# Fitting a helical minibinder to a bacterial CENP-V/GFA domain

The target, a bacterial CENP-V/GFA domain-containing protein, offers a chemically mixed site in which aromatic and aliphatic side chains lie among charges and stretches of loop backbone. An 85-residue minibinder has to cover nonpolar surface without leaving polar groups buried and unpaired. All structures and binding effects described here come from computation, and none has been measured.

Target sequence: MENNMQTIEENKARIWYIGQCHCANIKFEASATRNLTITLCNCGICFKSGHQELMVKEEHFKLHCGQEFLKPYRFGNCIADHTFCVVCGIMPFYRPRSHPTGYFSVNARCLDLNQAEHIEYVEFDGQNWEESIAAGKHKLTE

Starting binder: GGGNLSPEEEREVRELLKRIIALARSRELSDREIYEKMMEIVAELLSKYSLKNIMKVARKIARELGLEDFMFYAYHLFAQYLESQ

Modelled complex:
């Protein structure tokens, strides 16, 4: 009983997952629980770069070193500042321009996820999330 | 009825969504100013139109302008607004 309750509390507590690019010049951490939801998007840049999105609040993200190796990639239709390591080319995280002060999108492929107890991979589906919201998960429909 | 926008309503939604795109591309505004202005636009859209209808128009704009990433970013923006309510 008590051990089971302690394990439940540990699974709900936030921990820090260590991350880096391939060359390790950029080192960072992202905080989440041991139960992760990672979003897979078939959008152009995310698909081509292999970005598996773990969305975290700014307070749950720490860049430890390597700012000087990060360069933004911006393109004509971009509404986000995707960043890459100028040495190894890995895109370890980005900041959506639509969430410039609140969130980072971290590439979960760059994180050491060994401490995770459960990982759910969800594909982005514009119709599904619209229907979920319309069914009252956030607000009643019109 | 409630599921379809009139041509005038669709035009208004298009204009507001294009303002979001323009804000995202701004190099003159700070990230905080961009965020605040985007949230104002999202609030205005949701005060007048259903999320379903807004996203229908967003898909049209994304296709027309070749913005293959727009729907994912729109999801983030609207989800963040709704979570803040």
């Amino acid at each position: 009983m008590e051990n089971n309750m302690q394990t439940i509390e540990e699974n709900k507590a936030r921990i820090w997952y260590i991350g880096q690019c391939h060359c390790a010049n950029i080192k960072f951490e992202a905080s989440a629980t041991r139960n992760l939801t990672i979003t897979l998007c078939n959008c152009g840049i995310c698909f081509k770069s292999g970005h598996q999105e773990l969305m975290v609040k700014e307070e749950h993200f720490k860049l430890h070193c390597g700012q000087e190796f990060l360069k933004p990639y911006r393109f004509g239709n971009c509404i986000a500042d995707h960043t890459f390591c100028v040495v190894c080319g890995i895109m370890p995280f980005y900041r959506p321009r639509s969430h410039p002060t609140g969130y980072f999108s971290v590439n979960a492929r760059c994180l050491d996820l060994n401490q995770a107890e459960h990982i759910e991979y969800v594909e982005f589906d514009g119709q599904n999330w619209e229907e979920s919201i319309a069914a009252g998960k956030h607000k009643l429909t019109e | 009825g409630g599921g379809n926008l009139s041509p005038e309503e669709e035009r208004e939604v298009r204009e507001l969504l294009k303002r979001i795109i323009a804000l995202a591309r701004s190099r003159e505004l700070s990230d905080r100013e961009i965020y605040e202005k985007m949230m104002e636009i999202v609030a205005e859209l949701l005060s007048k139109y259903s999320l379903k209808n807004i996203m229908k128009v967003a898909r049209k704009i994304a296709r027309e302008l070749g913005l293959e990433d727009f729907m994912f970013y729109a999801y983030h923006l609207f989800a963040q607004y709704l979570e803040s309510q």

The starting design has no reliably modelled placement on the target, so its residues have no contacts to assign. It serves as the first baseline, the best design so far, on which each variant is built and against which it is judged.

## The binder's helices and connecting loops

The first variant combines Leu51Arg in binder helix 3 with Tyr73Asn and Leu82Met in helix 4. Predicted affinity decreases. The placement is still uncertain, so no contact explains the loss, and the starting design remains the baseline.

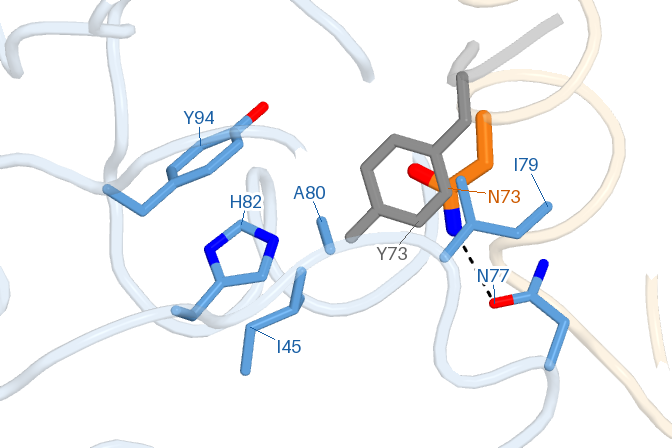
Tyr73Asn near target Ile79, Ala80 and Tyr94, with the old side chain gray, the new one orange and target residues blue. Each close-up shows one of several predicted models, with close polar atoms joined by dashes; the text follows the consensus of the predictions, so the two can differ.

Next come Met38Asn in helix 2 and Tyr73Val and His76Ser in helix 4. Predicted affinity is essentially unchanged. These smaller side chains leave the binder without a settled position, and none is kept.

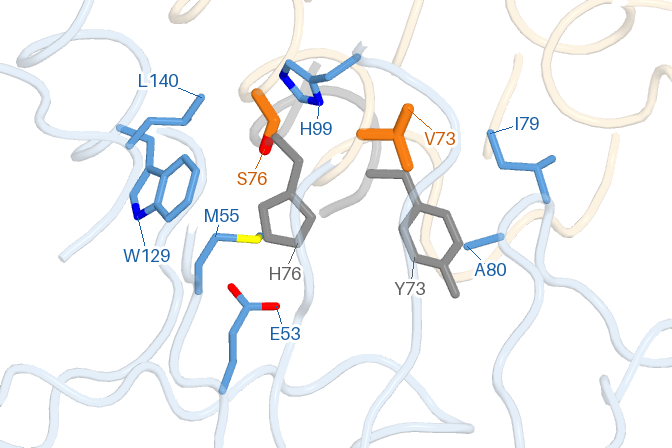
Tyr73Val and His76Ser with target Glu53, Met55, Ile79 and Ala80.

Leu51Tyr alters helix 3 alone. Predicted affinity stays about level. The tyrosine lies against target Glu130 and Ile133, but this contact brings no evident benefit, and the change is set aside.

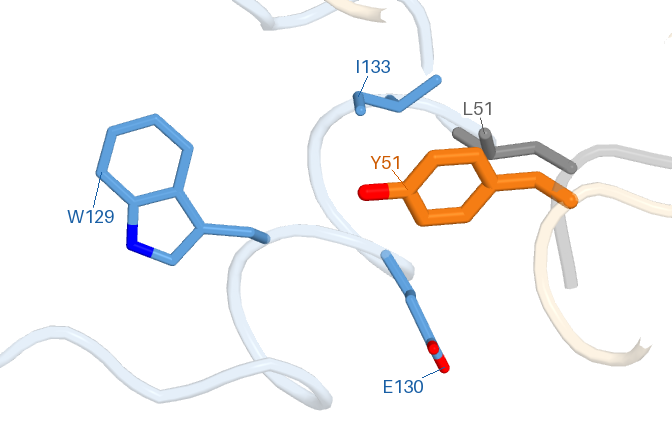
Leu51Tyr beside target Trp129, Glu130 and Ile133.

Leu23Tyr and Arg25Tyr in helix 1 are paired with Glu68Ile in the loop before helix 4. The result is a decrease in predicted affinity. With no dependable model of the complex, the cause stays unknown, and the baseline stands.

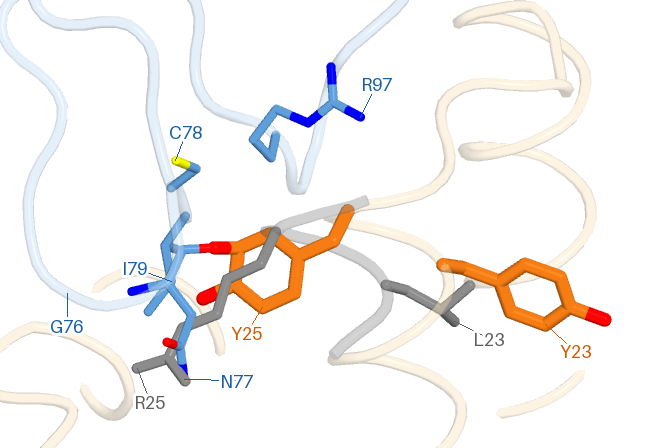
Arg25Tyr and Leu23Tyr near target Gly76, Asn77, Ile79 and Arg97.

Another variant joins Leu51Arg to Leu67Glu in that same loop and Tyr75Glu in helix 4. Predicted affinity falls, and the binder again lacks a clear placement. Each change puts a charge in place of a largely nonpolar side chain, which could cost packing or fold stability. None is retained.

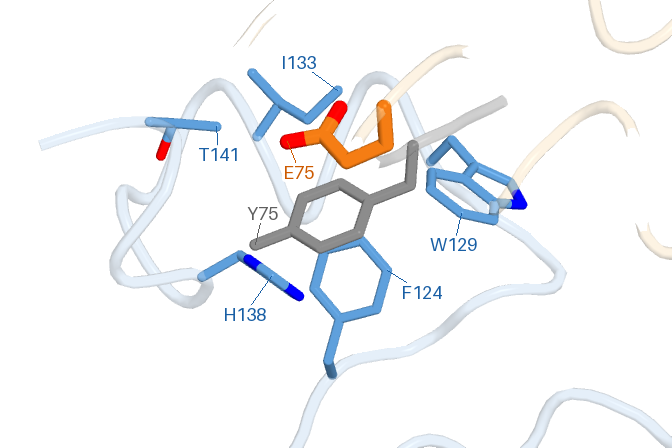
Tyr75Glu with target Phe124, Trp129 and Ile133.

Tyr35Asn, Met55Phe and Gln80Ile alter helices 2, 3 and 4 respectively. Predicted affinity increases, and this variant becomes the baseline. The binder now has a defined position, with Asn35 against target Pro100, Phe55 against target Glu130, and Ile80 among target His99, Tyr103 and Leu140. A branched hydrocarbon plausibly suits those rings and the leucine better than an amide does, although the three changes share the credit.

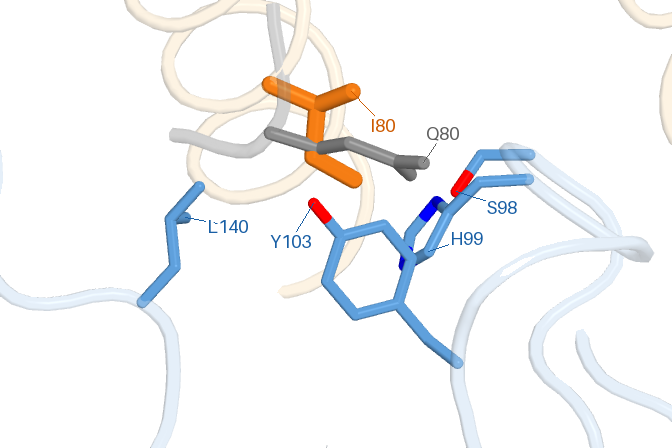
Gln80Ile among target Ser98, His99, Tyr103 and Leu140.

## The target's loops and the Trp129 helix

Arg27His changes the loop after binder helix 1. The arginine forms a salt bridge with target Asp81, but also rests on target Arg74 and brings its positive charge close to both Arg74 and Arg97. Predicted affinity holds steady. His27 still leans on Arg74 and hydrogen-bonds to both arginines, so relief from repulsion may roughly offset the lost salt bridge. The baseline keeps Arg27.

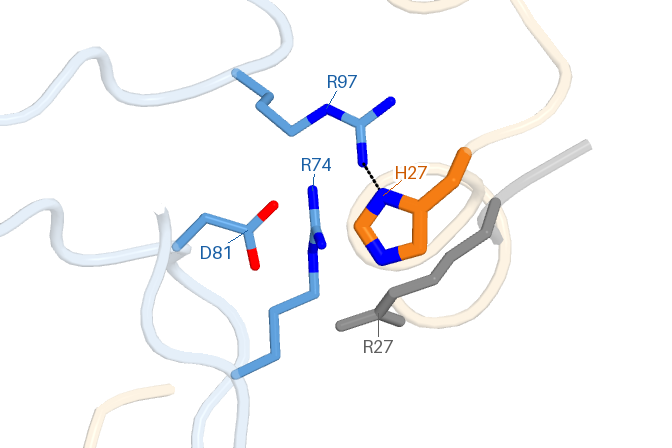
Arg27His with target Arg74, Asp81 and Arg97.

Glu68Trp and Phe70Lys sit at the entry to binder helix 4. Glu68 hydrogen-bonds to the backbone of target Gly44 and pairs its own backbone with that of target Asn77, while Phe70 covers target Ile79. Predicted affinity decreases, and the placement becomes unreliable. A bulky indole may crowd the backbone pairing, or lysine may be a poor partner for isoleucine. Both changes are dropped.

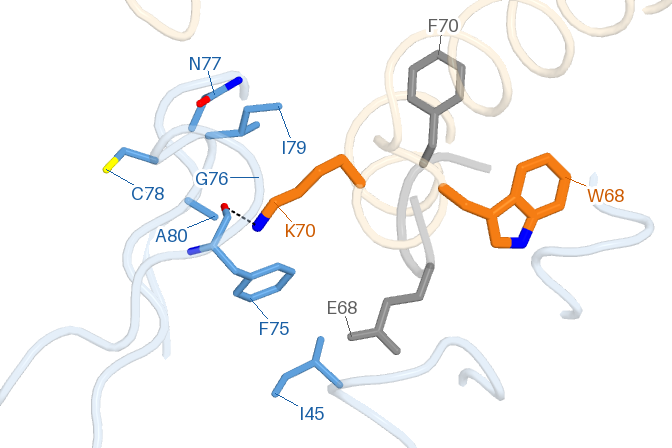
Glu68Trp and Phe70Lys near target Asn77, Cys78 and Ile79.

Arg27His returns with Arg59Tyr in helix 3 and Tyr73Gln in helix 4. In the baseline, Arg27 sits by the target's arginines and Asp81, Arg59 forms a salt bridge with target Glu130, and Tyr73 touches target Ile79 and Ser98. Predicted affinity rises, and all three are carried forward.

His27 rests on target Arg74, Tyr59 on target Gln127 and Trp129, and Gln73 on target Ile79 and Ala80, with a hydrogen bond to target Tyr94. Along helix 3, binder Lys52 takes over the Glu130 salt bridge and Phe55 shifts onto target Trp129 and Ile133. Aromatic packing around the tryptophan, with the glutamate still paired, is a plausible source of the gain. Arg27His was neutral alone, which points toward the other two changes without separating them.

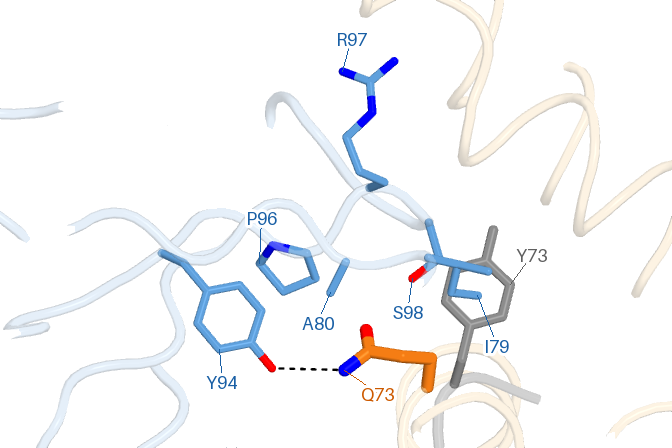
Tyr73Gln beside target Ile79, Ala80 and Tyr94.

The next variant carries Arg25Leu, Asn35Arg and Phe55Leu. Beforehand, binder Arg25 touches target Ile79, Asn35 grazes target His99, Pro100 and Thr101, and Phe55 covers target Trp129 and Ile133. Predicted affinity decreases sharply, and the binder adopts a different orientation. Leu25 now meets target Lys137, Leu55 meets target Ile79, and Arg35 reaches target Gln127, Asn128 and Glu130, forming a salt bridge with the last. These contacts apparently fail to replace the earlier arrangement, and the baseline is kept.

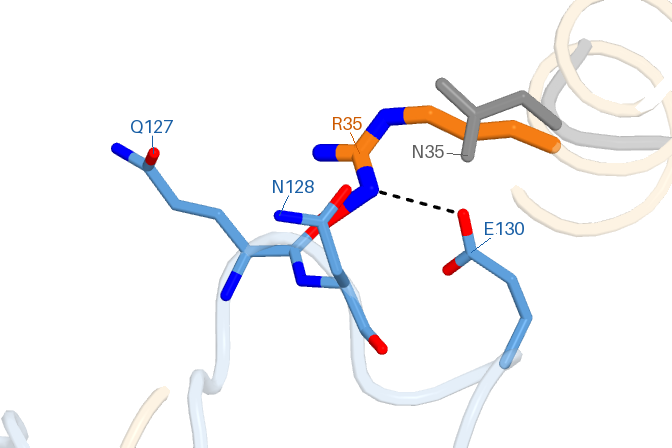
Asn35Arg with target Gln127, Asn128 and Glu130, the earlier binder superimposed on the variant.

## Helix 4 and the flanking contacts

Glu68Leu, Tyr75Met and Ala79Asn span the binder's last loop and helix. Glu68 lies along target Asn77 and Cys78, Tyr75 contacts target Phe124, Ile133 and Leu140, and Ala79 also touches Leu140. A large decrease in predicted affinity follows, with no trustworthy placement. Removing a ring from this nonpolar patch and setting an amide beside the leucine could both be costly, as could losing the glutamate. The variant is discarded.

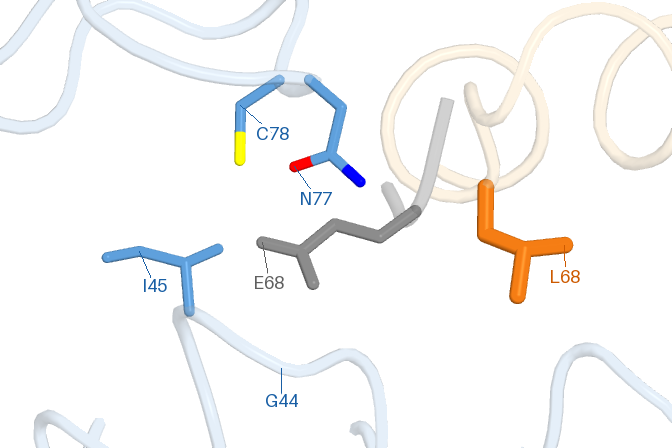
Glu68Leu near target Gly44, Asn77 and Cys78, the variant superimposed on the baseline.

Met39Gln changes a helix 2 residue with no consistent target contact, and Gly66His changes a loop residue that only brushes target Asn77. Predicted affinity increases, making this the baseline. Gln39 hydrogen-bonds to target His99, and the backbone of His66 to Asn77, while the salt bridge from binder Asp31 to target Arg97 disappears. Either new bond may help. Since His66 uses its backbone, the role of its ring is unclear.

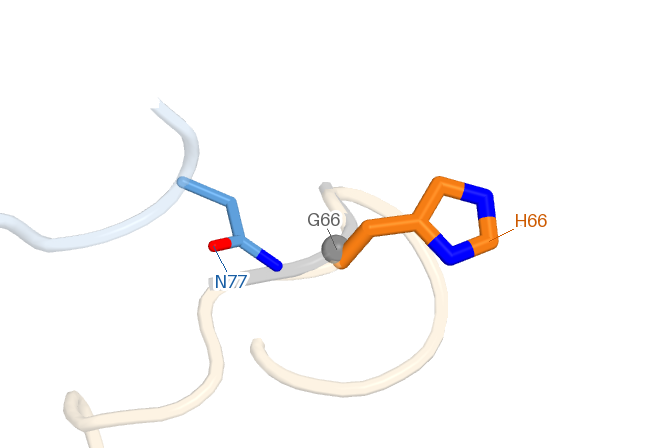
Gly66His next to target Asn77.

Gln73Phe stands alone, replacing the glutamine that touches target Ile79 and Ala80 and hydrogen-bonds to target Tyr94. Predicted affinity goes up, and the phenylalanine is kept. Its ring lies against target Ile79, Arg97 and Ser98. Elsewhere, binder Asp31 regains its salt bridge and binder Ile80 reaches target Met55. Broader nonpolar packing seems to outweigh the lost hydrogen bond. Aromaticity is not the whole explanation, since tyrosine gave way to glutamine in an earlier improved variant, and tyrosine and phenylalanine are never compared directly.

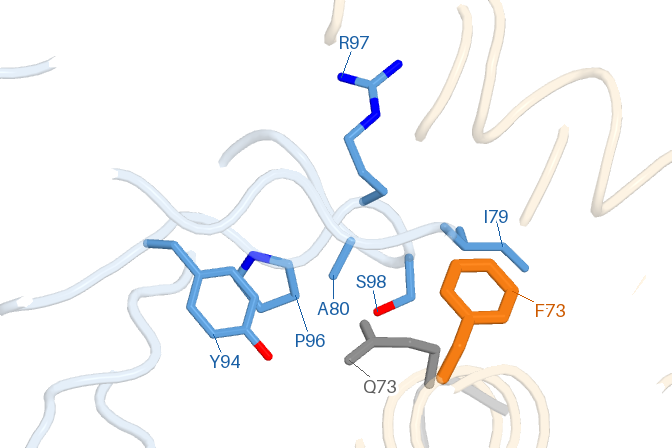
Gln73Phe with target Ile79, Tyr94, Arg97 and Ser98.

Phe55Ala, Glu68Tyr and His76Tyr come together. Binder Phe55 covers target Trp129 and Ile133, and Glu68 lies along target Gly44, Asn77 and Cys78. Binder His76 hydrogen-bonds to target Glu53 and touches target Met55. Predicted affinity drops steeply, and the model no longer places the binder with confidence. Alanine probably uncovers the tryptophan, while either tyrosine could crowd a fitted polar contact. The effects cannot be separated, and none of the changes stays.

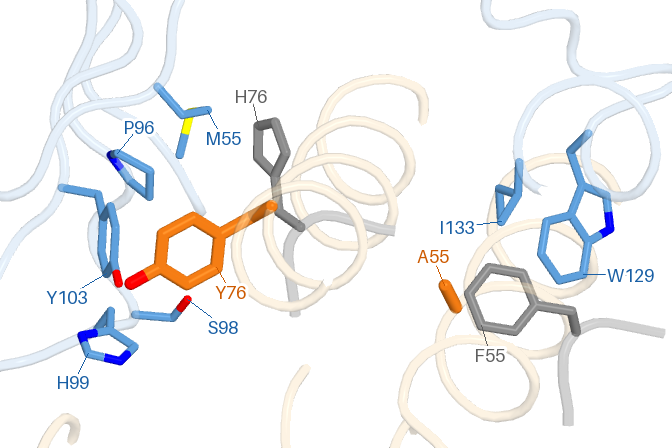
His76Tyr and Phe55Ala with target Met55, His99, Trp129 and Ile133.

His27Pro, Tyr59Arg and Phe72Gln alter three separate patches. Binder His27 rests on target Arg74, Tyr59 on target Gln127 and Trp129, and Phe72 among target Thr39, Cys41, Cys46, Glu53 and Phe124. Predicted affinity decreases. Pro27 makes no lasting contact, Arg59 returns to its salt bridge with target Glu130, and Gln72 only skims the pocket that the ring filled. Binder Arg25 and Ser26 also lose hydrogen bonds to the target's loops, perhaps because proline reshapes the neighbouring backbone. The salt bridge does not appear to repay these losses, and the baseline holds.

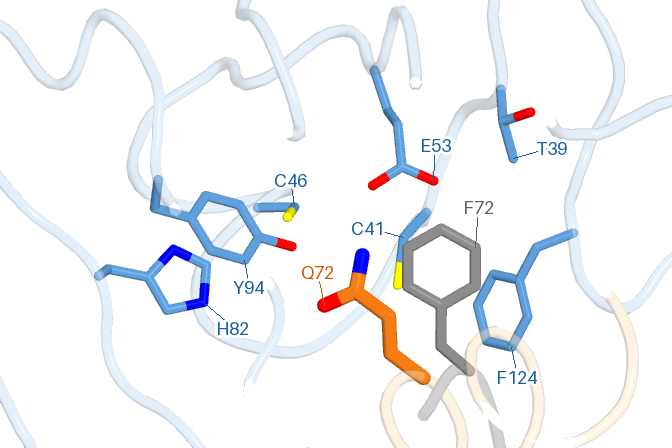
Phe72Gln among target Thr39, Cys41, Cys46, Glu53 and Phe124.

Leu77Phe enlarges a helix 4 side chain that rests on target Ser98. Predicted affinity decreases greatly, and the complex loses its well-defined arrangement. This isolated change suggests too little room for a rigid ring, either against the target loop or within the binder's fold. Leu77 stays.

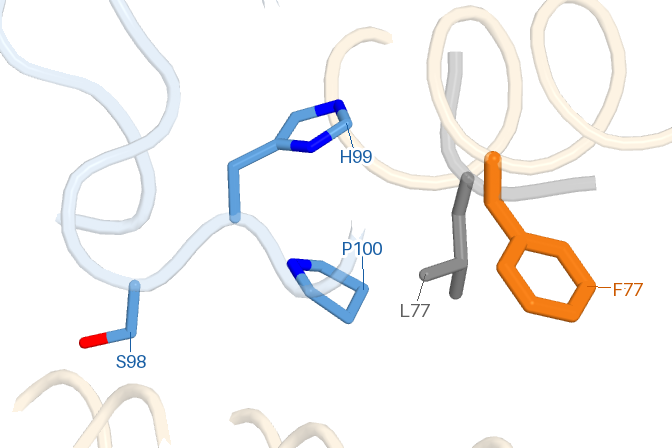
Leu77Phe beside target Ser98, His99 and Pro100.

## The whole interface

The best design is the baseline established by Gln73Phe. Relative to the start, it carries Arg27His, Tyr35Asn, Met39Gln, Met55Phe, Arg59Tyr, Gly66His, Tyr73Phe and Gln80Ile. Its predicted affinity is far higher, and its interface is modelled with confidence.

Final binder: GGGNLSPEEEREVRELLKRIIALARSHELSDREINEKMQEIVAELLSKYSLKNIFKVAYKIARELHLEDFMFFAYHLFAIYLESQ

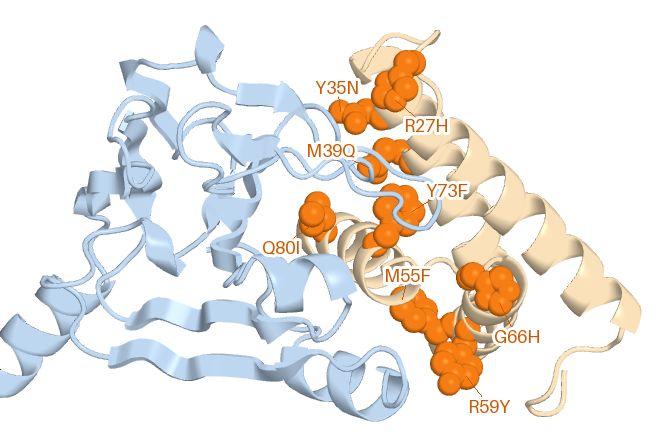
The final complex, with the target pale blue, the binder pale orange and side chains that differ from the start as orange spheres.

The predictions favor a closely fitted, largely nonpolar helix 4. Binder Phe72 fills the pocket by target Cys41, Cys46 and Phe124, and Phe73 covers target Ile79 and Arg97. Binder Tyr75, Ala79 and Ile80 gather around target Leu140, while His76 supplies a polar partner for target Glu53. On helix 3, they favor aromatic rings at binder positions 55 and 59 against target Trp129, with binder Lys52 pairing with target Glu130.

Around this core, the favored contacts are polar. Binder Glu68 and Asp69 follow the target loop from Asn77 to Ala80. Binder Asp31 pairs with target Arg97, and the amides of Asn35 and Gln39 bond to target Thr101 and His99.

The predictions argue against phenylalanine at binder position 77. More tentatively, because these changes came in groups, they disfavor hydrophobic replacements for Glu68, proline at 27, and giving up the rings at 55, 59, 70, 72 and 75. Only the preferences for phenylalanine over glutamine at 73 and leucine over phenylalanine at 77 rest on single changes.